The target is a YARHG domain-containing protein from an unclassified Clostridium.

Target sequence, possibly a single domain: MAENTNTQDDYYIFPDSDSRYYTEDELRMCADEELRLGRNEIYARHGYIFGSADLNSYFQSMNWYHGYLTADQFDDSVLNEYERANLDMIKREEEWRK

Starting nanobody, numbered sequentially rather than by an antibody scheme: QVQLQESGGGLVQAGGSLRLSCATSTHTIDIFSMAWFRQAPGKEREFVAVLRWTEDSTDYANSVKNRFTISRDNAKNTVYLQMNSLKPEDTAVYYCAAYFFIYDSGSPKFRINWGQGTQVTVSS

Here is the predicted structure of the unmutated complex.
Amino acid sequence: MAENTNTQDDYYIFPDSDSRYYTEDELRMCADEELRLGRNEIYARHGYIFGSADLNSYFQSMNWYHGYLTADQFDDSVLNEYERANLDMIKREEEWRK
Amino acid sequence: QVQLQESGGGLVQAGGSLRLSCATSTHTIDIFSMAWFRQAPGKEREFVAVLRWTEDSTDYANSVKNRFTISRDNAKNTVYLQMNSLKPEDTAVYYCAAYFFIYDSGSPKFRINWGQGTQVTVSS
């Protein structure tokens, strides 16, 4: 890995979060960090710019990511029914683990 | 491709114990987590226990906490479910599941593979 690249072309934690429903069973098997990053990935796919330094650094390393919407500019209406359901399901899983 | 084979099911009296095993067909370095699920006739499959490698963490369904223990043996590429204080309500087919990442030259993909299941029957 060393100096060859800090980007991962086409890497998505939840690559089809906009086109299918993830199940509780699938999410139960994910690590905490995968849930956190994957939840934020749904916003990142729509150009969301993160204020958190670690989220910003993570998504900037992804070739697919192009941030252009600040939090004040972002409108949840860009999310489709799959993305909304998957966000809710991921949040429920995160709550379950508390 | 990860293939899973469960074993250790059977008939046991209430209060008894069983140990389920799940053998994998591949080296465990590519597996991120393994879990047990169960399904009783006419019911939806339900989560039982999970062991997540990268976090070294476990979780259990409330109905089995303090009675079941998930563990692994890296030397044998095997995951276990120790089931103590069994109740008739634990009667079900138990499935092993593995969550892993396939990294092909095109793109990485999440995969969950399921075993064939092993019957556990707890008589009163």

The structures and binding effects described here may be plausible, but all are computed and none is measured.

What does the swap R52P, in the nanobody's CDR2, do to binding?

Result: It is predicted to weaken binding greatly. R52 hydrogen-bonds to the backbone of target R28 and C30, and with proline there is no reliable bound pose. Proline cannot donate these bonds and may also distort the loop, which probably outweighs any relief of repulsion from nearby target R97. The starting design remains the incumbent, the best so far and the basis for the next swaps.

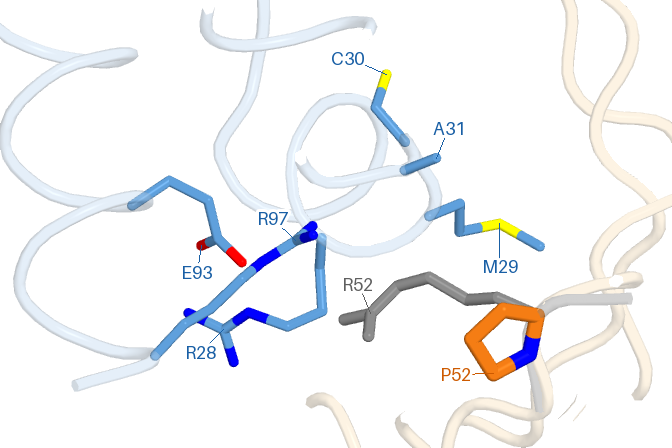
R52P overlaid on the earlier pose near target R28, C30 and R97, with the old side chain gray, the new one orange and target residues blue. Here and below, any dashes link polar atoms that lie close in one sampled model; the text follows the consensus of the predictions, so the two can differ.

How does a design with F101L, P108V and I112R, all in CDR3, compare?

Result: This is a large predicted loss. F101 and P108 rest against target Y11, and I112 against target E26 and M29, but the new design cannot be placed with confidence. A charged arginine beside the methionine may be costly, though no swap is tested separately.

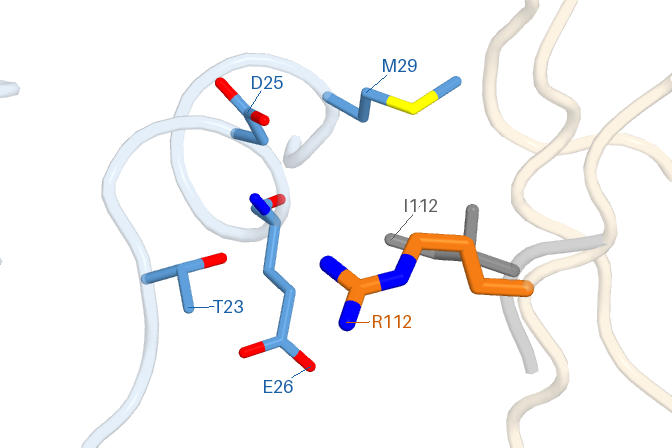
I112R on the earlier pose, near target D25, E26 and M29.

What follows from V50I and D59I in CDR2, with P108Y in CDR3?

Result: The set is predicted to be strongly deleterious. In the incumbent, V50 grazes target R28 and M29, D59 lies against target W96, and P108 meets target Y11. No dependable pose emerges after the swaps, perhaps because the new side chains do not fit these spaces.

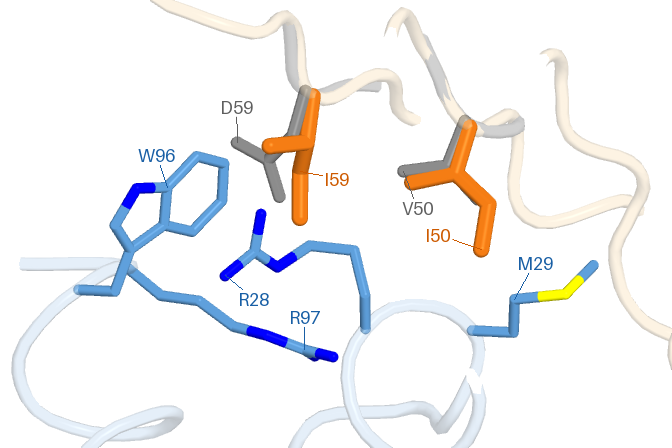
D59I and V50I on the earlier pose, with target R28, M29 and W96.

Suppose each CDR takes one swap: S33I, E55N and Y99F. What happens?

Result: Affinity is expected to fall sharply, and the binding mode becomes uncertain. S33 and E55 hydrogen-bond to the target backbone at M29 and D32, respectively, while Y99 covers target M29 and C30. Isoleucine lacks serine's hydroxyl, which offers one possible explanation.

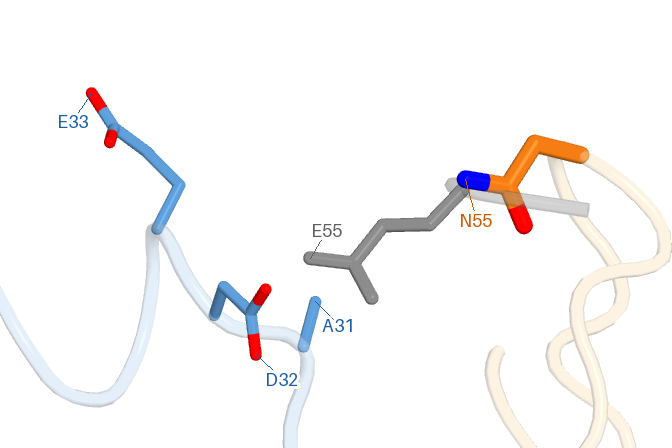
E55N on the earlier pose, beside target A31, D32 and E33.

What about A35Y in CDR1, E55W in CDR2 and Y99F in CDR3?

Result: Binding is predicted to be much weaker, with no convincing complex. A35 and Y99 both touch target M29, and E55 lies along target A31 and D32. A tyrosine in place of the small alanine could crowd the methionine, although the other swaps may contribute.

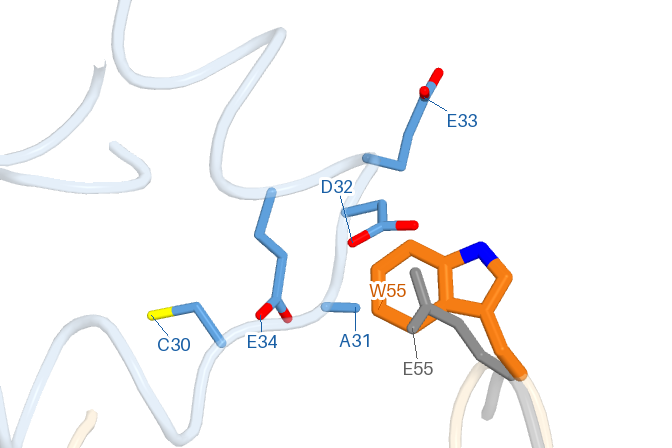
E55W on the earlier pose, along target C30 through E34.

How does the single CDR3 swap K109V fare?

Result: It is predicted to be beneficial. Neither lysine nor valine keeps a steady contact with the target here, so contacts do not explain the gain. Valine favors extended backbones and might help shape the loop. This design becomes the incumbent, and K109V is carried forward.

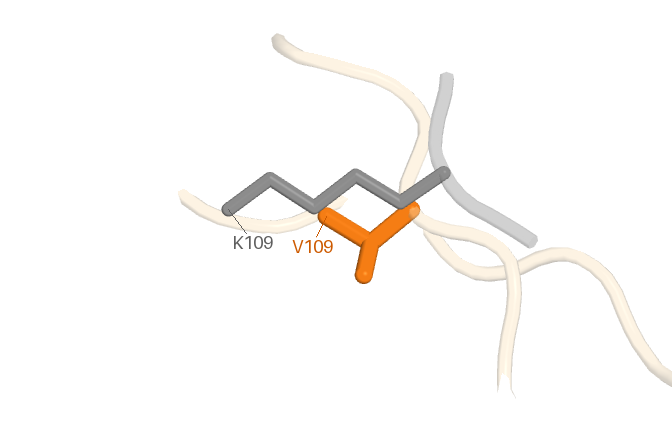
K109V, with no target residue near enough to be drawn.

What is the effect of adding V50Q in CDR2 and Y103W and I112V in CDR3?

Result: The swaps are expected to reduce affinity greatly. In the incumbent, V50 and I112 both contact target M29, while Y103 has no lasting partner. The new pose is unresolved, but a polar glutamine and a shorter valine could give the methionine poorer hydrophobic cover.

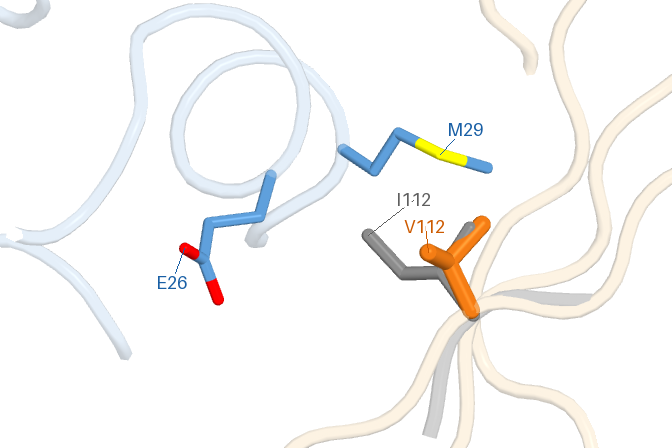
I112V on the earlier pose, next to target E26 and M29.

Where do S33Y in CDR1, R52Y in CDR2 and P108L in CDR3 leave the design?

Result: They bring a large predicted loss and no trustworthy pose. S33 and R52 hydrogen-bond to the target backbone from R28 to C30, and bulky tyrosines are unlikely to reproduce that geometry. The part played by P108L, at a position facing target Y11, cannot be separated.

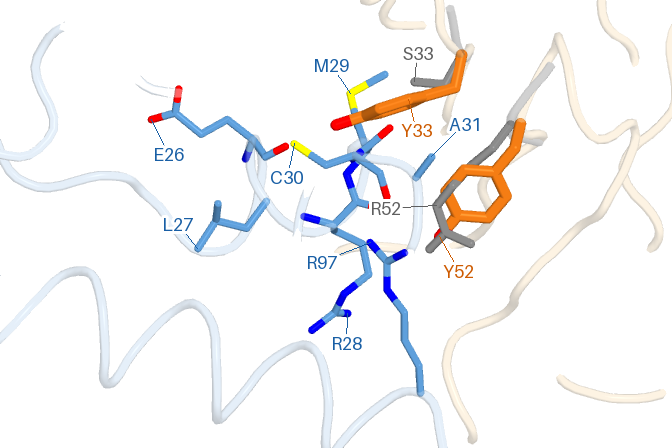
R52Y and S33Y on the earlier pose, around target R28, M29 and C30.

How does binding respond to T54I in CDR2 with A98P and F110Y in CDR3?

Result: It is predicted to weaken severely. T54 only brushes target A31, as A98 does target M29, whereas F110 sits against target Y11 and I13. With no reliable new pose, backbone strain from proline and a poorly accommodated tyrosine hydroxyl are both possible causes.

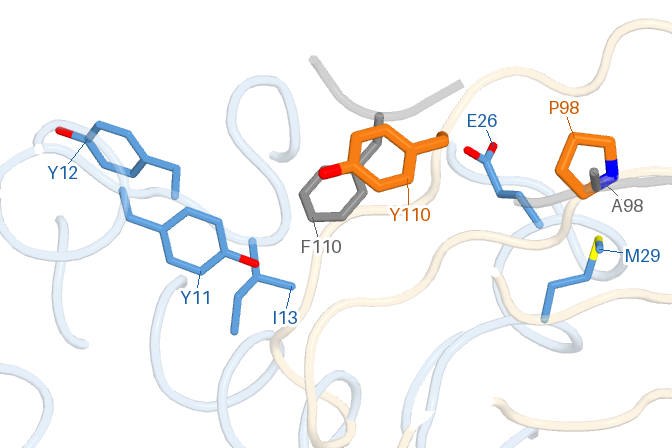
F110Y and A98P on the earlier pose, with target Y11, I13 and M29.

What do the CDR3 swaps F101A, Y103R and I112T do together?

Result: They are predicted to be deleterious. A101 gives up phenylalanine's contact with target Y11, and T112 loses isoleucine's contacts with target E26 and M29. Position 103 has no steady partner before or after. Trimming both hydrophobic side chains at once plausibly accounts for the loss.

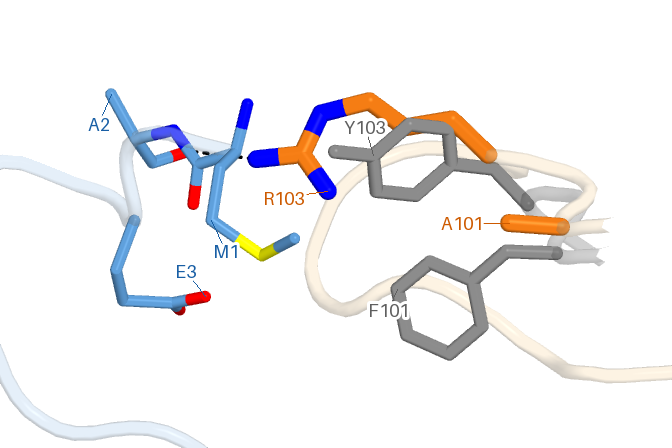
Y103R and F101A near target M1, A2 and E3, with the old binder overlaid on the new pose.

Consider F32I and S33N in CDR1, plus V50Y in CDR2. What is the outcome?

Result: Affinity is expected to drop steeply. The binder's F32 only skims target E34, but S33 bonds to the backbone of target M29 and V50 nestles against that residue. Larger side chains around the methionine may crowd it out, though the new complex is too uncertain to show this.

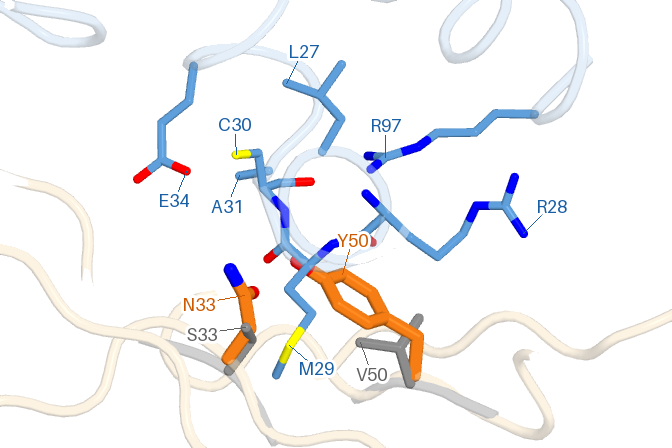
V50Y and S33N on the earlier pose, near target R28, M29 and C30.

And if V50Y comes with the CDR3 swaps Y99F and F101L?

Result: This too is a large predicted loss, without a settled pose. V50 and Y99 flank target M29, and F101 touches target Y11. Both designs containing V50Y fare badly, consistent with limited room at that position, but neither isolates the swap.

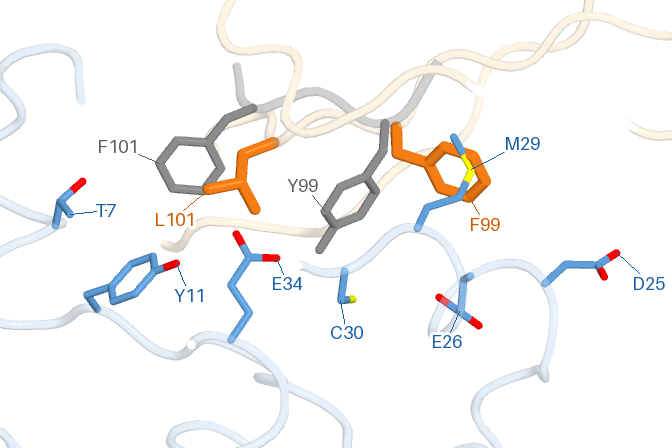
Y99F and F101L on the earlier pose, with target Y11, M29 and C30.

What comes of D30I in CDR1 alongside F101L and Y103R in CDR3?

Result: The combination is predicted to be neutral. Binder positions 30 and 103 have no steady target contacts in either form, and L101 lets go of target Y11. That contact therefore seems dispensable, unless the other swaps compensate. The incumbent stays.

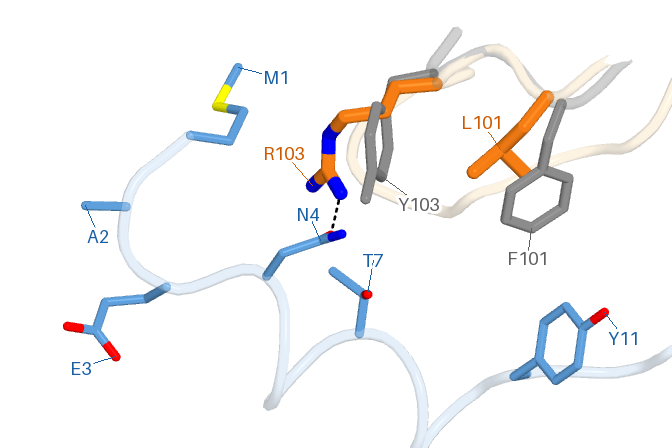
Y103R and F101L, with target M1 through N4, T7 and Y11.

What does P108I do on its own in CDR3?

Result: Predicted binding is about unchanged. Isoleucine leans on target Y11 as proline does. Elsewhere, binder F32 gains contact with target E34 while binder F101 loses target Y11. Proline's ring is apparently not required here, and the swap is not kept.

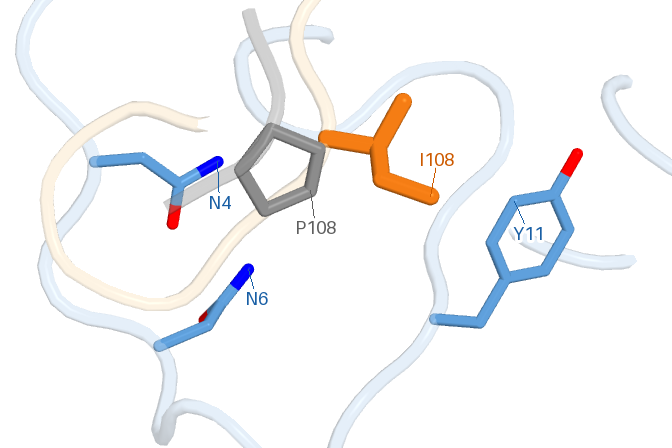
P108I beside target N4, N6 and Y11.

How do R52T and D59N in CDR2 perform with F110A in CDR3?

Result: They are predicted to be strongly deleterious. T52 touches target A31 but lacks arginine's backbone hydrogen bonds, N59 scarcely reaches target W96, and A110 leaves target Y11 and I13. The pose shifts, and binder E55 loses its hydrogen bond to target D32. New contacts with target M29, E26 and P15 apparently fail to make up the difference.

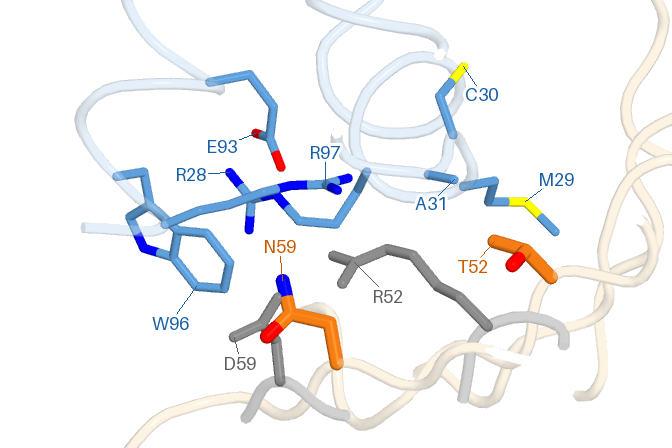
R52T and D59N, with target R28, C30, A31, W96 and R97.

What happens with D59E alone in CDR2?

Result: It is expected to reduce affinity greatly. Aspartate fits against target W96, whereas glutamate only grazes target W96 and R97. Binder R52 gains contact with target A31, but binder E55 no longer rests on target D32. Since the charge is unchanged, the extra methylene probably spoils a close fit: a conservative swap need not have a small effect.

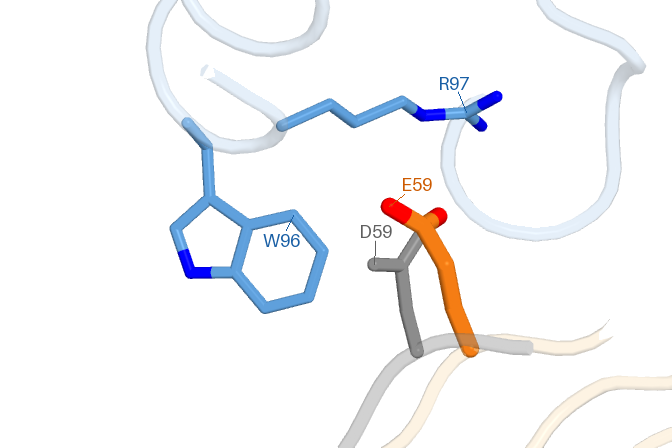
D59E next to target W96 and R97.

How does a design with W53L in CDR2 and Y99R and P108W in CDR3 compare?

Result: It is predicted to strengthen binding. R99 keeps tyrosine's contacts with target M29 and C30 and adds a salt bridge to target E34. Arginine suits such a site because its hydrocarbon stem can pack while its charged tip reaches an acid. Position 53 has no steady contact either way, and W108 does not retain proline's hold on target Y11. The salt bridge is a plausible cause, though it is not isolated. All three swaps join K109V in the new incumbent.

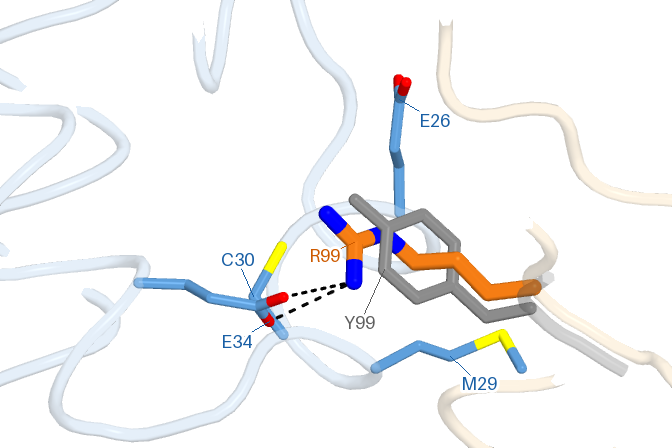
Y99R among target E26, M29, C30 and E34.

What is the effect of I112T alone in this CDR3?

Result: It is predicted to be neutral. Threonine only brushes target E26 and M29, where isoleucine sits snugly, and binder S33 also loses packing against that methionine. Close contact from position 112 thus seems optional in this background, so I112T alone may not explain the earlier loss with F101A and Y103R. The incumbent is unchanged.

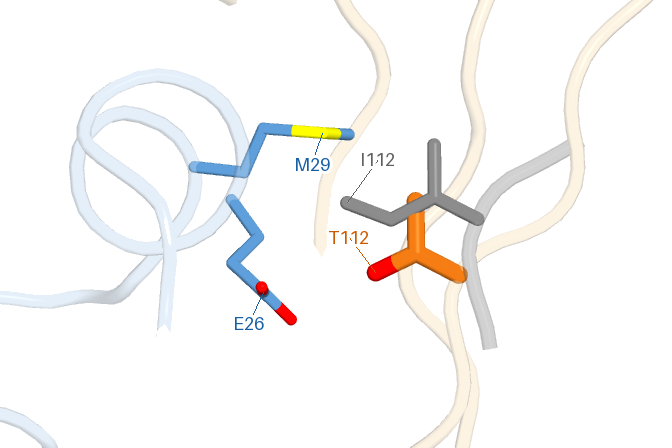
I112T beside target E26 and M29.

What if I112T is combined with T58I in CDR2 and F101L in CDR3?

Result: Together they give a predicted gain. Position 58 has no steady target contact before or after, L101 preserves the contact with target Y11, and T112 again only skims target E26 and M29. The new contacts arise elsewhere: binder S107 meets target D10 and Y12, and binder W108 meets target D9. The swaps may let CDR3 settle more closely against this stretch, but none can be credited alone. All three are kept.

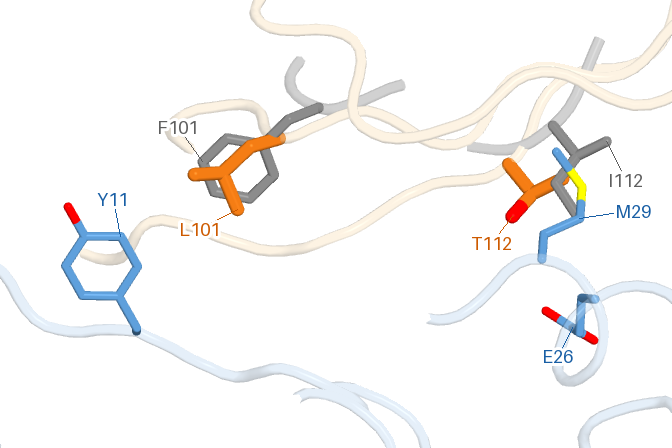
I112T and F101L, with target Y11, E26 and M29.

This last design is the best overall and is predicted to bind far more strongly than the start. It carries W53L, T58I, Y99R, F101L, P108W, K109V and I112T, and its interface is modelled with confidence.

Final sequence: QVQLQESGGGLVQAGGSLRLSCATSTHTIDIFSMAWFRQAPGKEREFVAVLRLTEDSIDYANSVKNRFTISRDNAKNTVYLQMNSLKPEDTAVYYCAARFLIYDSGSWVFRTNWGQGTQVTVSS

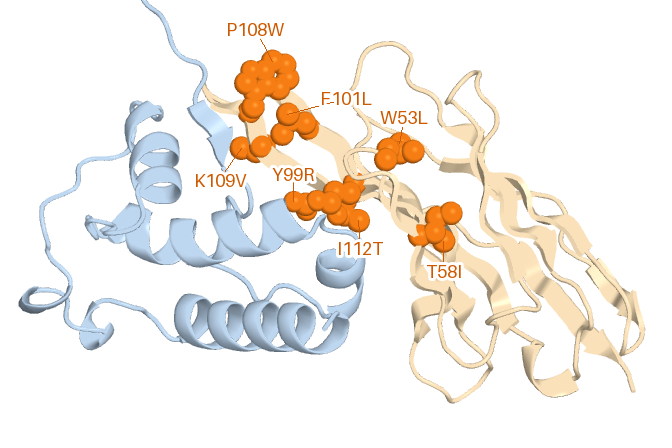
The whole final complex, with the target pale blue, the binder pale orange and side chains that differ from the start as orange spheres.

The predictions favor a binder that surrounds target M29 without crowding it. Binder A35, V50 and A97 supply small nonpolar side chains, helped by F37 and R99, while S33 hydrogen-bonds to the methionine's backbone. Every design that enlarges position 33, 35 or 50 is a large predicted loss, although each carries other swaps too. At position 99, arginine combines packing with a salt bridge to target E34.

In CDR2, the predictions favor keeping R52 for the backbone of target R28 and C30, E55 for the backbone of target D32, and the short D59 against target W96. R52 and E55 make their hydrogen bonds despite like charges nearby. The clearest swaps to avoid are R52P and D59E, each predicted to be strongly deleterious alone. The binder's framework also contributes, though no swap tests it: R45 forms a salt bridge with target D25, F37 and W114 lie against that same residue, and F47 meets target R28 and W96.

CDR3 appears more tolerant at positions 101, 108 and 112. The favored loop runs alongside the target's D10 to Y12 strand, pairing backbone to backbone through binder W108 and F110. Hydrophobic side chains support that pairing, with L101 and W108 on target Y11, V109 on target Y12 and P15, and F110 on target I13 and E34. The predictions thus favor varying this loop while preserving the close fit around target M29 and W96.